# Substitutions in an antibody Fv against a Bacillaceae group-specific protein

The target was a group-specific protein from Bacillaceae: MNTMKKIIKKLFFSDLEKFSQSLGYSTWNELMDNSFHIFIIPPDAEWFATQLPNKNWAVWNDEGQPPFEYKEFVKWAEAIRYLRDIFEKNGSPEENWEPEGFEQNDDCYSQEPDKNKRIED

The starting Fv was: VH: EVQLVQSGAEVKKPGASVKVSCKASGYSFLIYKIHWVRQAPGQGLEWIGGIDPLDGETKYRRKFQGRVTMTADTSTSTVYMELSSLRSEDTAVYYCTRQYSRKLPLGLDYWGQGTLVTVSS VL: DVQVTQSPSSLSASVGDRVTITCRSSQSLDSRELNLGFSWYLHKPGKAPQLLIYGGSKRYSGVPDRFSGSGSGTDFTLTISSLQPEDFATYYCLQQHKGLLTFGQGTKVEIK

Numbering is sequential along each chain. Antibody residues are marked VH or VL, and all others are the target's.

The site combined a hydrophobic patch, formed by the helical residues Phe13, Leu16 and Trp28, with many acidic side chains, including Asp44, Glu46, Asp62 and Glu98. VH faced the patch, while VL reached Glu98 and Ile119. All structures and binding effects described here were predicted by computation, not measured.

## Variant 1: VH Leu54→Tyr

Predicted affinity rose greatly over the starting design following VH Leu54→Tyr. In CDR-H2, leucine had touched only Phe13. Tyrosine lay against Phe13, Leu16, Trp28 and Asn29, and hydrogen-bonded to Glu17 and the Trp28 backbone. The larger ring probably covered the patch better while its hydroxyl satisfied the polar rim. This became the running best.

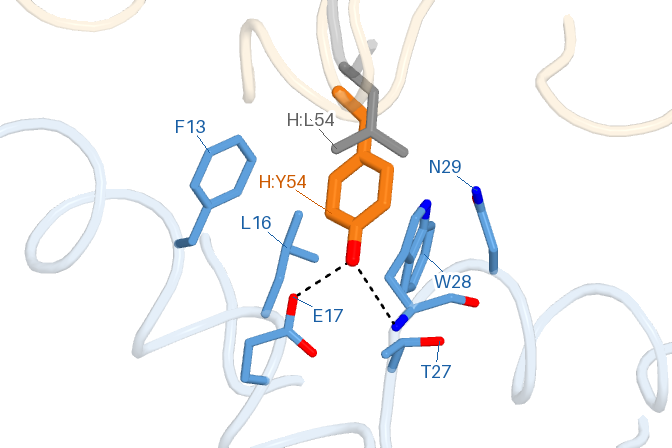
VH Leu54→Tyr, with the old side chain gray, the new one orange and target residues including Phe13, Leu16, Glu17 and Trp28 blue. Throughout, dashed lines are the polar contacts of just the one model drawn; the discussion ignores those that don't recur across predictions.

## Variant 2: VL Glu33→Phe

After VL Glu33→Phe, the Fv likely bound as before. This CDR-L1 position kept its contact with Ile119 and added Arg118, but VH Gln99 and VL Gln96 lost their hydrogen bonds to Asp121. The changes may have cancelled, and glutamate stayed.

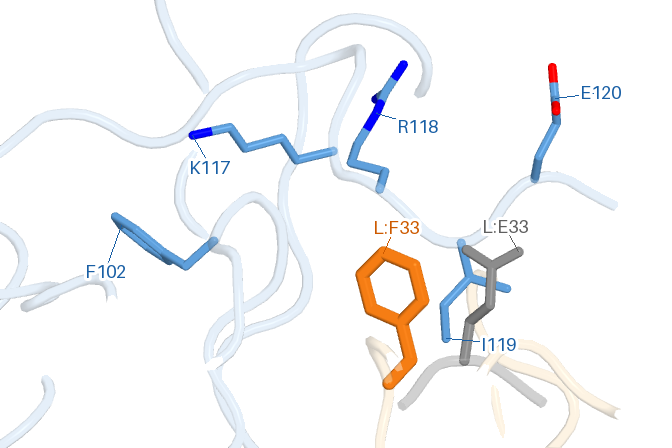
VL Glu33→Phe, shown with Phe102, Arg118 and Ile119.

## Variant 3: VL Asn35→Arg

According to the structural model, VL Asn35→Arg increased binding. Asparagine had no lasting partner on the target, whereas arginine reached from CDR-L1 to form a salt bridge with Glu98, presumably thanks to its length and charge. The VH Tyr27 backbone also gained a hydrogen bond to Gln65. The substitution was carried forward.

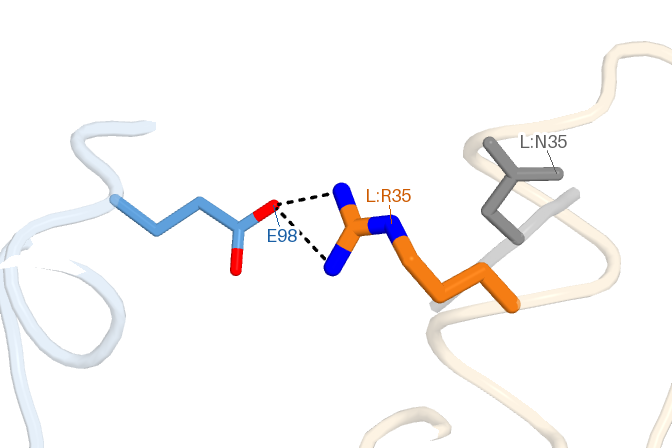
VL Asn35→Arg, shown with Glu98.

## Variant 4: VH Tyr32→Lys

Relative to the running best, computed affinity increased with VH Tyr32→Lys. The CDR-H1 tyrosine had hydrogen-bonded to Asp62, while lysine only grazed Asp44 and Asp62. Direct contacts therefore did not explain the gain, though a positive charge near two carboxylates may have helped. Lysine was kept.

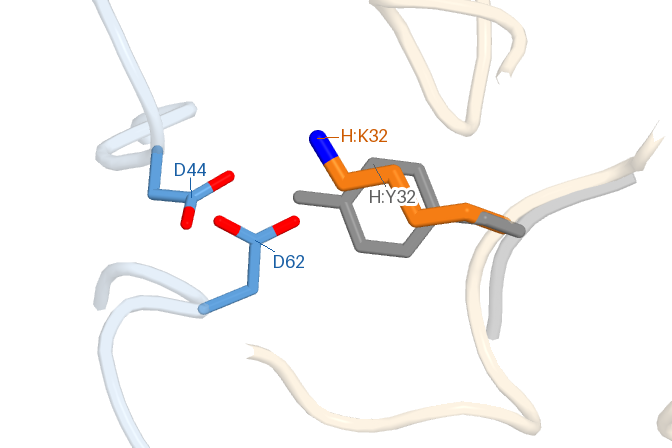
VH Tyr32→Lys, shown with Asp44 and Asp62.

## Variant 5: VL Leu36→Lys

With VL Leu36→Lys, binding likely stayed about level. Lysine preserved the CDR-L1 contact with Ile119 and paired with Glu98, but VL Arg32 and VL Arg35 both lost their salt bridges to that glutamate. The new charge apparently just displaced existing partners, and it was not adopted.

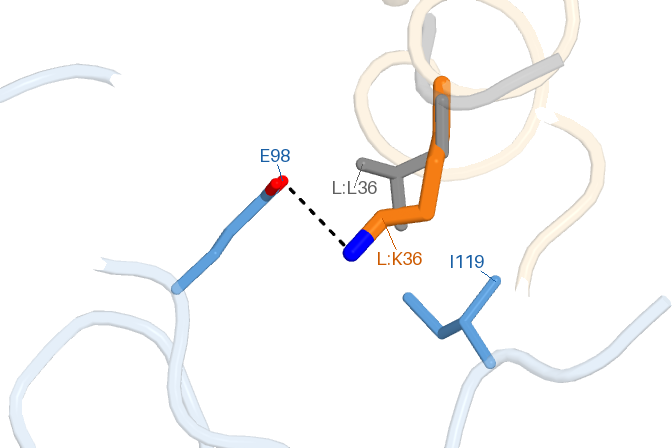
VL Leu36→Lys, shown with Glu98 and Ile119.

## Variant 6: VH Arg98→Gly

In the model, VH Arg98→Gly decreased binding. Arginine, at the base of CDR-H3, had formed a salt bridge with Asp44 that glycine could not replace. The hydrogen bond from VH Tyr27 to Gln65 also went. New packing elsewhere against Phe13 and Ile119 seemingly fell short of compensating, and arginine was retained.

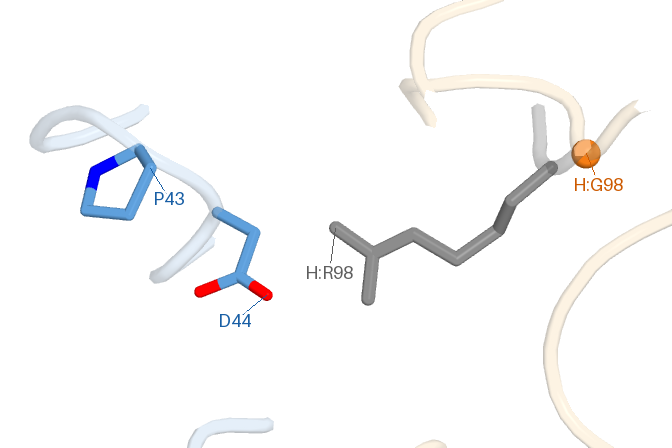
VH Arg98→Gly, shown with Pro43 and Asp44.

## Variant 7: VH Ile31→Tyr

Predicted affinity was maintained following VH Ile31→Tyr. The CDR-H1 isoleucine had rested against Leu16, Trp28 and Asp62. Tyrosine exchanged Leu16 for Phe68 and hydrogen-bonded to Asp62, while other residues lost contacts with Asn29, Met32 and Gln65. It looked like an even trade, and the running best stood.

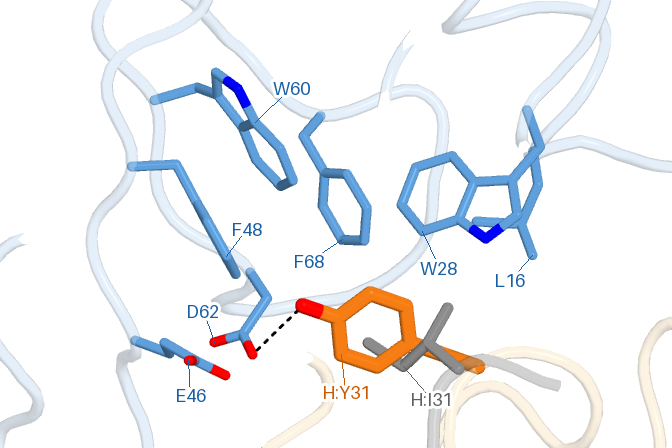
VH Ile31→Tyr, shown with Leu16, Trp28, Asp62 and Phe68.

## Variant 8: VL Arg32→Lys

After VL Arg32→Lys, the Fv was expected to bind about as tightly. The CDR-L1 arginine had paired with Glu98 and hydrogen-bonded to the backbones of Pro99 and Phe102. Lysine kept only the Phe102 bond. Perhaps this cost little because VL Arg35 and VL Lys58 still engaged Glu98. Arginine remained.

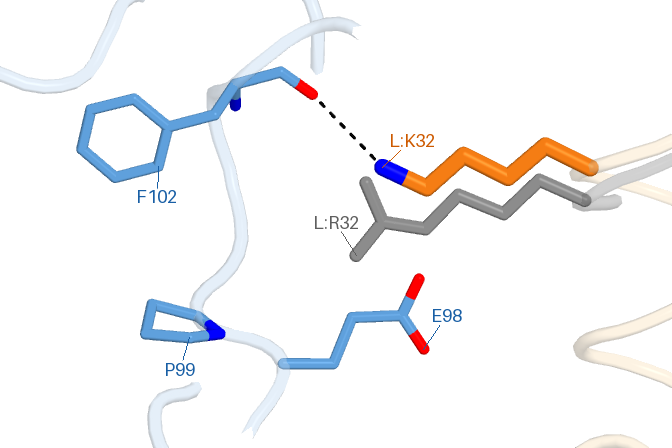
VL Arg32→Lys, shown with Glu98, Pro99 and Phe102.

## Variant 9: VH Leu104→Tyr

The model indicated that VH Leu104→Tyr weakened binding. Tyrosine retained leucine's contact with His37 and added Glu100 and Ile119. Its CDR-H3 neighbours changed too: VH Tyr100 gained contacts, but VH Arg102 lost a backbone hydrogen bond to Glu46, and VH Lys103 lost its bond to Ser35 and its packing against Phe48. The bulkier ring may have unseated this part of the loop, and it was dropped.

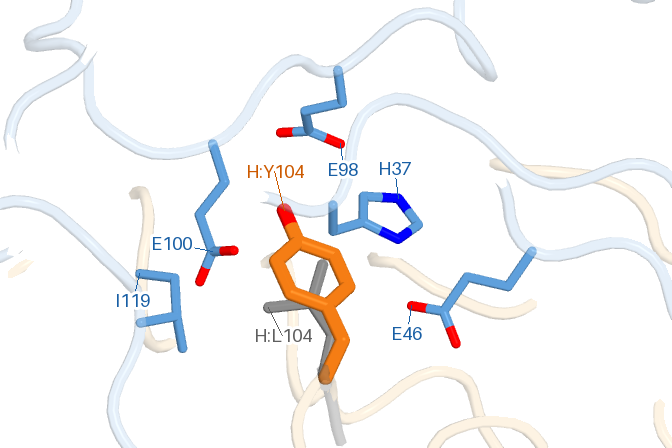
VH Leu104→Tyr, shown with His37, Glu100 and Ile119.

## Variant 10: VH Asp109→Ser

Computed affinity rose above that of the running best following VH Asp109→Ser. The CDR-H3 aspartate had only brushed Pro43, and serine made no persistent contact. The gains lay elsewhere: VH Lys32 formed a salt bridge with Glu46, VH Val2 met Asp44, and VH Tyr110 hydrogen-bonded to the Pro43 backbone, although VL lost some packing. Removing a negative charge plausibly eased the approach to this acidic surface. Serine was carried forward.

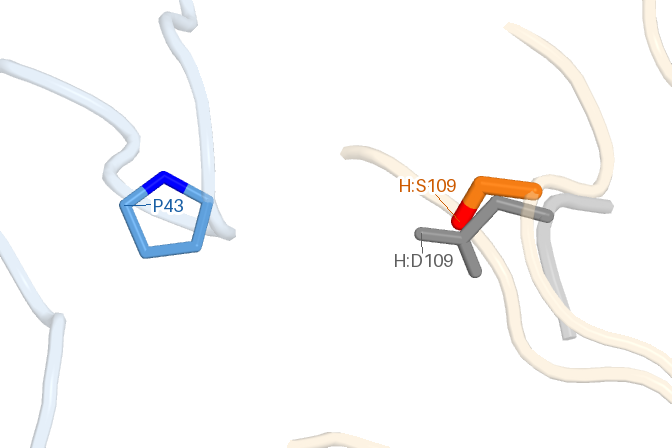
VH Asp109→Ser, shown with Pro43.

## Variant 11: VH Tyr100→Leu

With VH Tyr100→Leu, the Fv likely bound much as it had. Both side chains leaned on Ile40 from CDR-H3, suggesting that this hydrophobic contact did not need an aromatic ring. Tyrosine stayed.

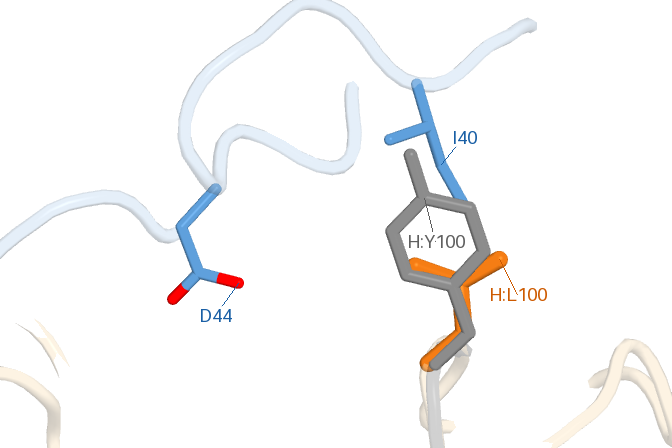
VH Tyr100→Leu, shown with Ile40 and Asp44.

## Variant 12: VH Pro105→Val

According to the model, VH Pro105→Val left binding essentially unaffected. Proline had sat against Asp121, whereas valine just skimmed His37. Along CDR-H3, VH Lys103 gained a salt bridge with Glu100, possibly offsetting lost contacts with Met32, His37 and Asp121. The running best did not change.

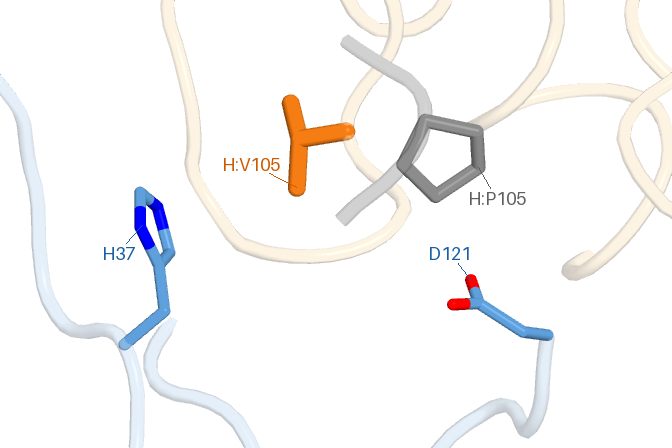
VH Pro105→Val, shown with His37 and Asp121.

## Variant 13: VH Leu106→Val

Predicted affinity held steady following VH Leu106→Val. This CDR-H3 leucine had scarcely reached His37 and Ile40, so the shorter valine probably had little to lose. A new salt bridge between VH Lys103 and Glu120 brought no evident benefit, and leucine was retained.

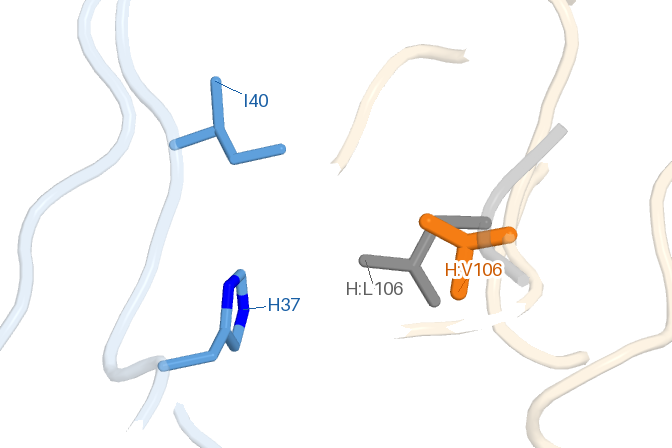
VH Leu106→Val, shown with His37 and Ile40.

## Variant 14: VH Leu30→Arg

After VH Leu30→Arg, binding was expected to be about the same. The CDR-H1 leucine had covered Phe13 and Leu16. Arginine kept Leu16 and paired with Glu17, but both it and VH Tyr54 lost touch with Phe13. A salt bridge seemed to have been bought with hydrophobic packing, and the substitution was not kept.

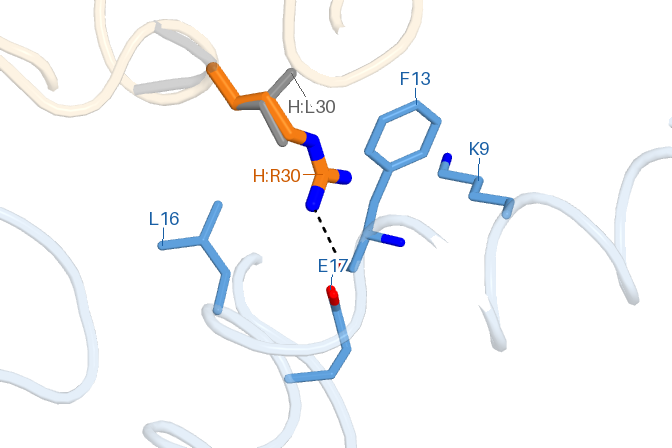
VH Leu30→Arg, shown with Phe13, Leu16 and Glu17.

## Variant 15: VL Glu33→Phe

Retested on the updated running best, VL Glu33→Phe left modelled binding about the same. Phenylalanine contacted Ile119 as glutamate had, and VH Gln99 again lost its hydrogen bond to Asp121. The ring offered no clear advantage in either background, so glutamate remained.

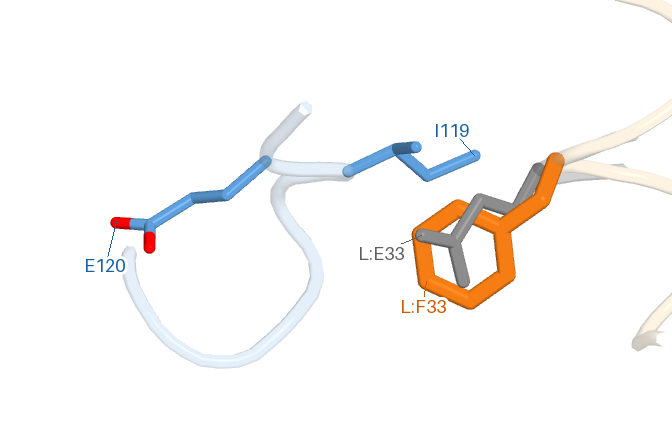
VL Glu33→Phe, shown with Ile119 and Glu120.

## Variant 16: VL Ser61→Thr

Computed affinity was maintained with VL Ser61→Thr. Either residue rested against Pro42 from CDR-L2, and the extra methyl group found no new partner. Serine stayed.

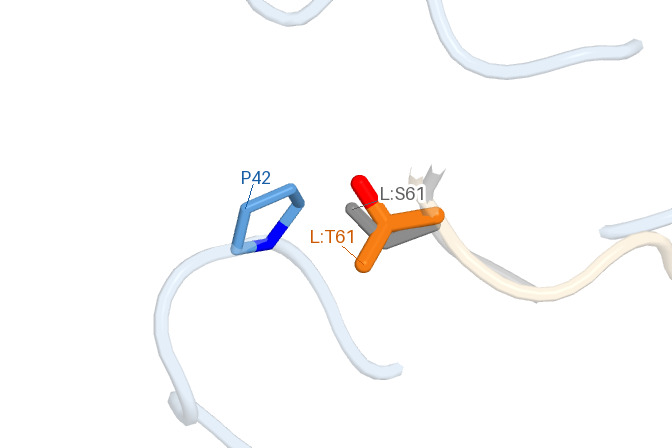
VL Ser61→Thr, shown with Pro42.

## The final design

The best design overall was variant 10, which combined VH Leu54→Tyr, VL Asn35→Arg, VH Tyr32→Lys and VH Asp109→Ser. It was predicted to bind far better than the starting Fv.

Its sequences were: VH: EVQLVQSGAEVKKPGASVKVSCKASGYSFLIKKIHWVRQAPGQGLEWIGGIDPYDGETKYRRKFQGRVTMTADTSTSTVYMELSSLRSEDTAVYYCTRQYSRKLPLGLSYWGQGTLVTVSS VL: DVQVTQSPSSLSASVGDRVTITCRSSQSLDSRELRLGFSWYLHKPGKAPQLLIYGGSKRYSGVPDRFSGSGSGTDFTLTISSLQPEDFATYYCLQQHKGLLTFGQGTKVEIK

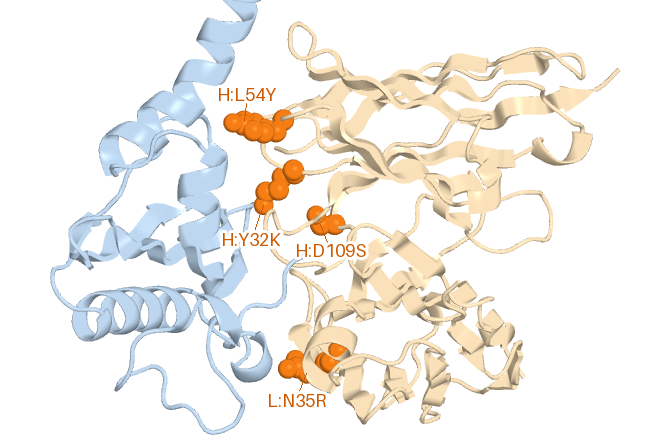
The final complex, with the target pale blue, the Fv pale orange and side chains that differ from the start as orange spheres.

## What this target wants from a binder

At the helical patch, the predictions favored a large aromatic side chain with a polar tip. VH Tyr54 spanned Phe13, Leu16 and Trp28 and bonded to Glu17, supported by VH Leu30 and VH Ile31.

Around the acidic residues, they favored well-distributed positive charge: VH Lys32 for Glu46 and Asp62, VH Arg98 for Asp44, and VL Arg35 for Glu98. Neutral serine was preferred to aspartate at VH 109. The modelled interface also relied on CDR-H3 lying along Met32, His37 and Glu46, with leucine preferred at VH 104, and on polar contacts to Asp121.

The predictions argued against stripping away the VH Arg98 side chain or placing a bulky tyrosine at VH 104. Crowding another cation onto Glu98 gained nothing clear, nor did aromatic rings at VH 31 or VL 33. New contacts often came at the cost of existing ones, so each substitution was best judged across the whole interface.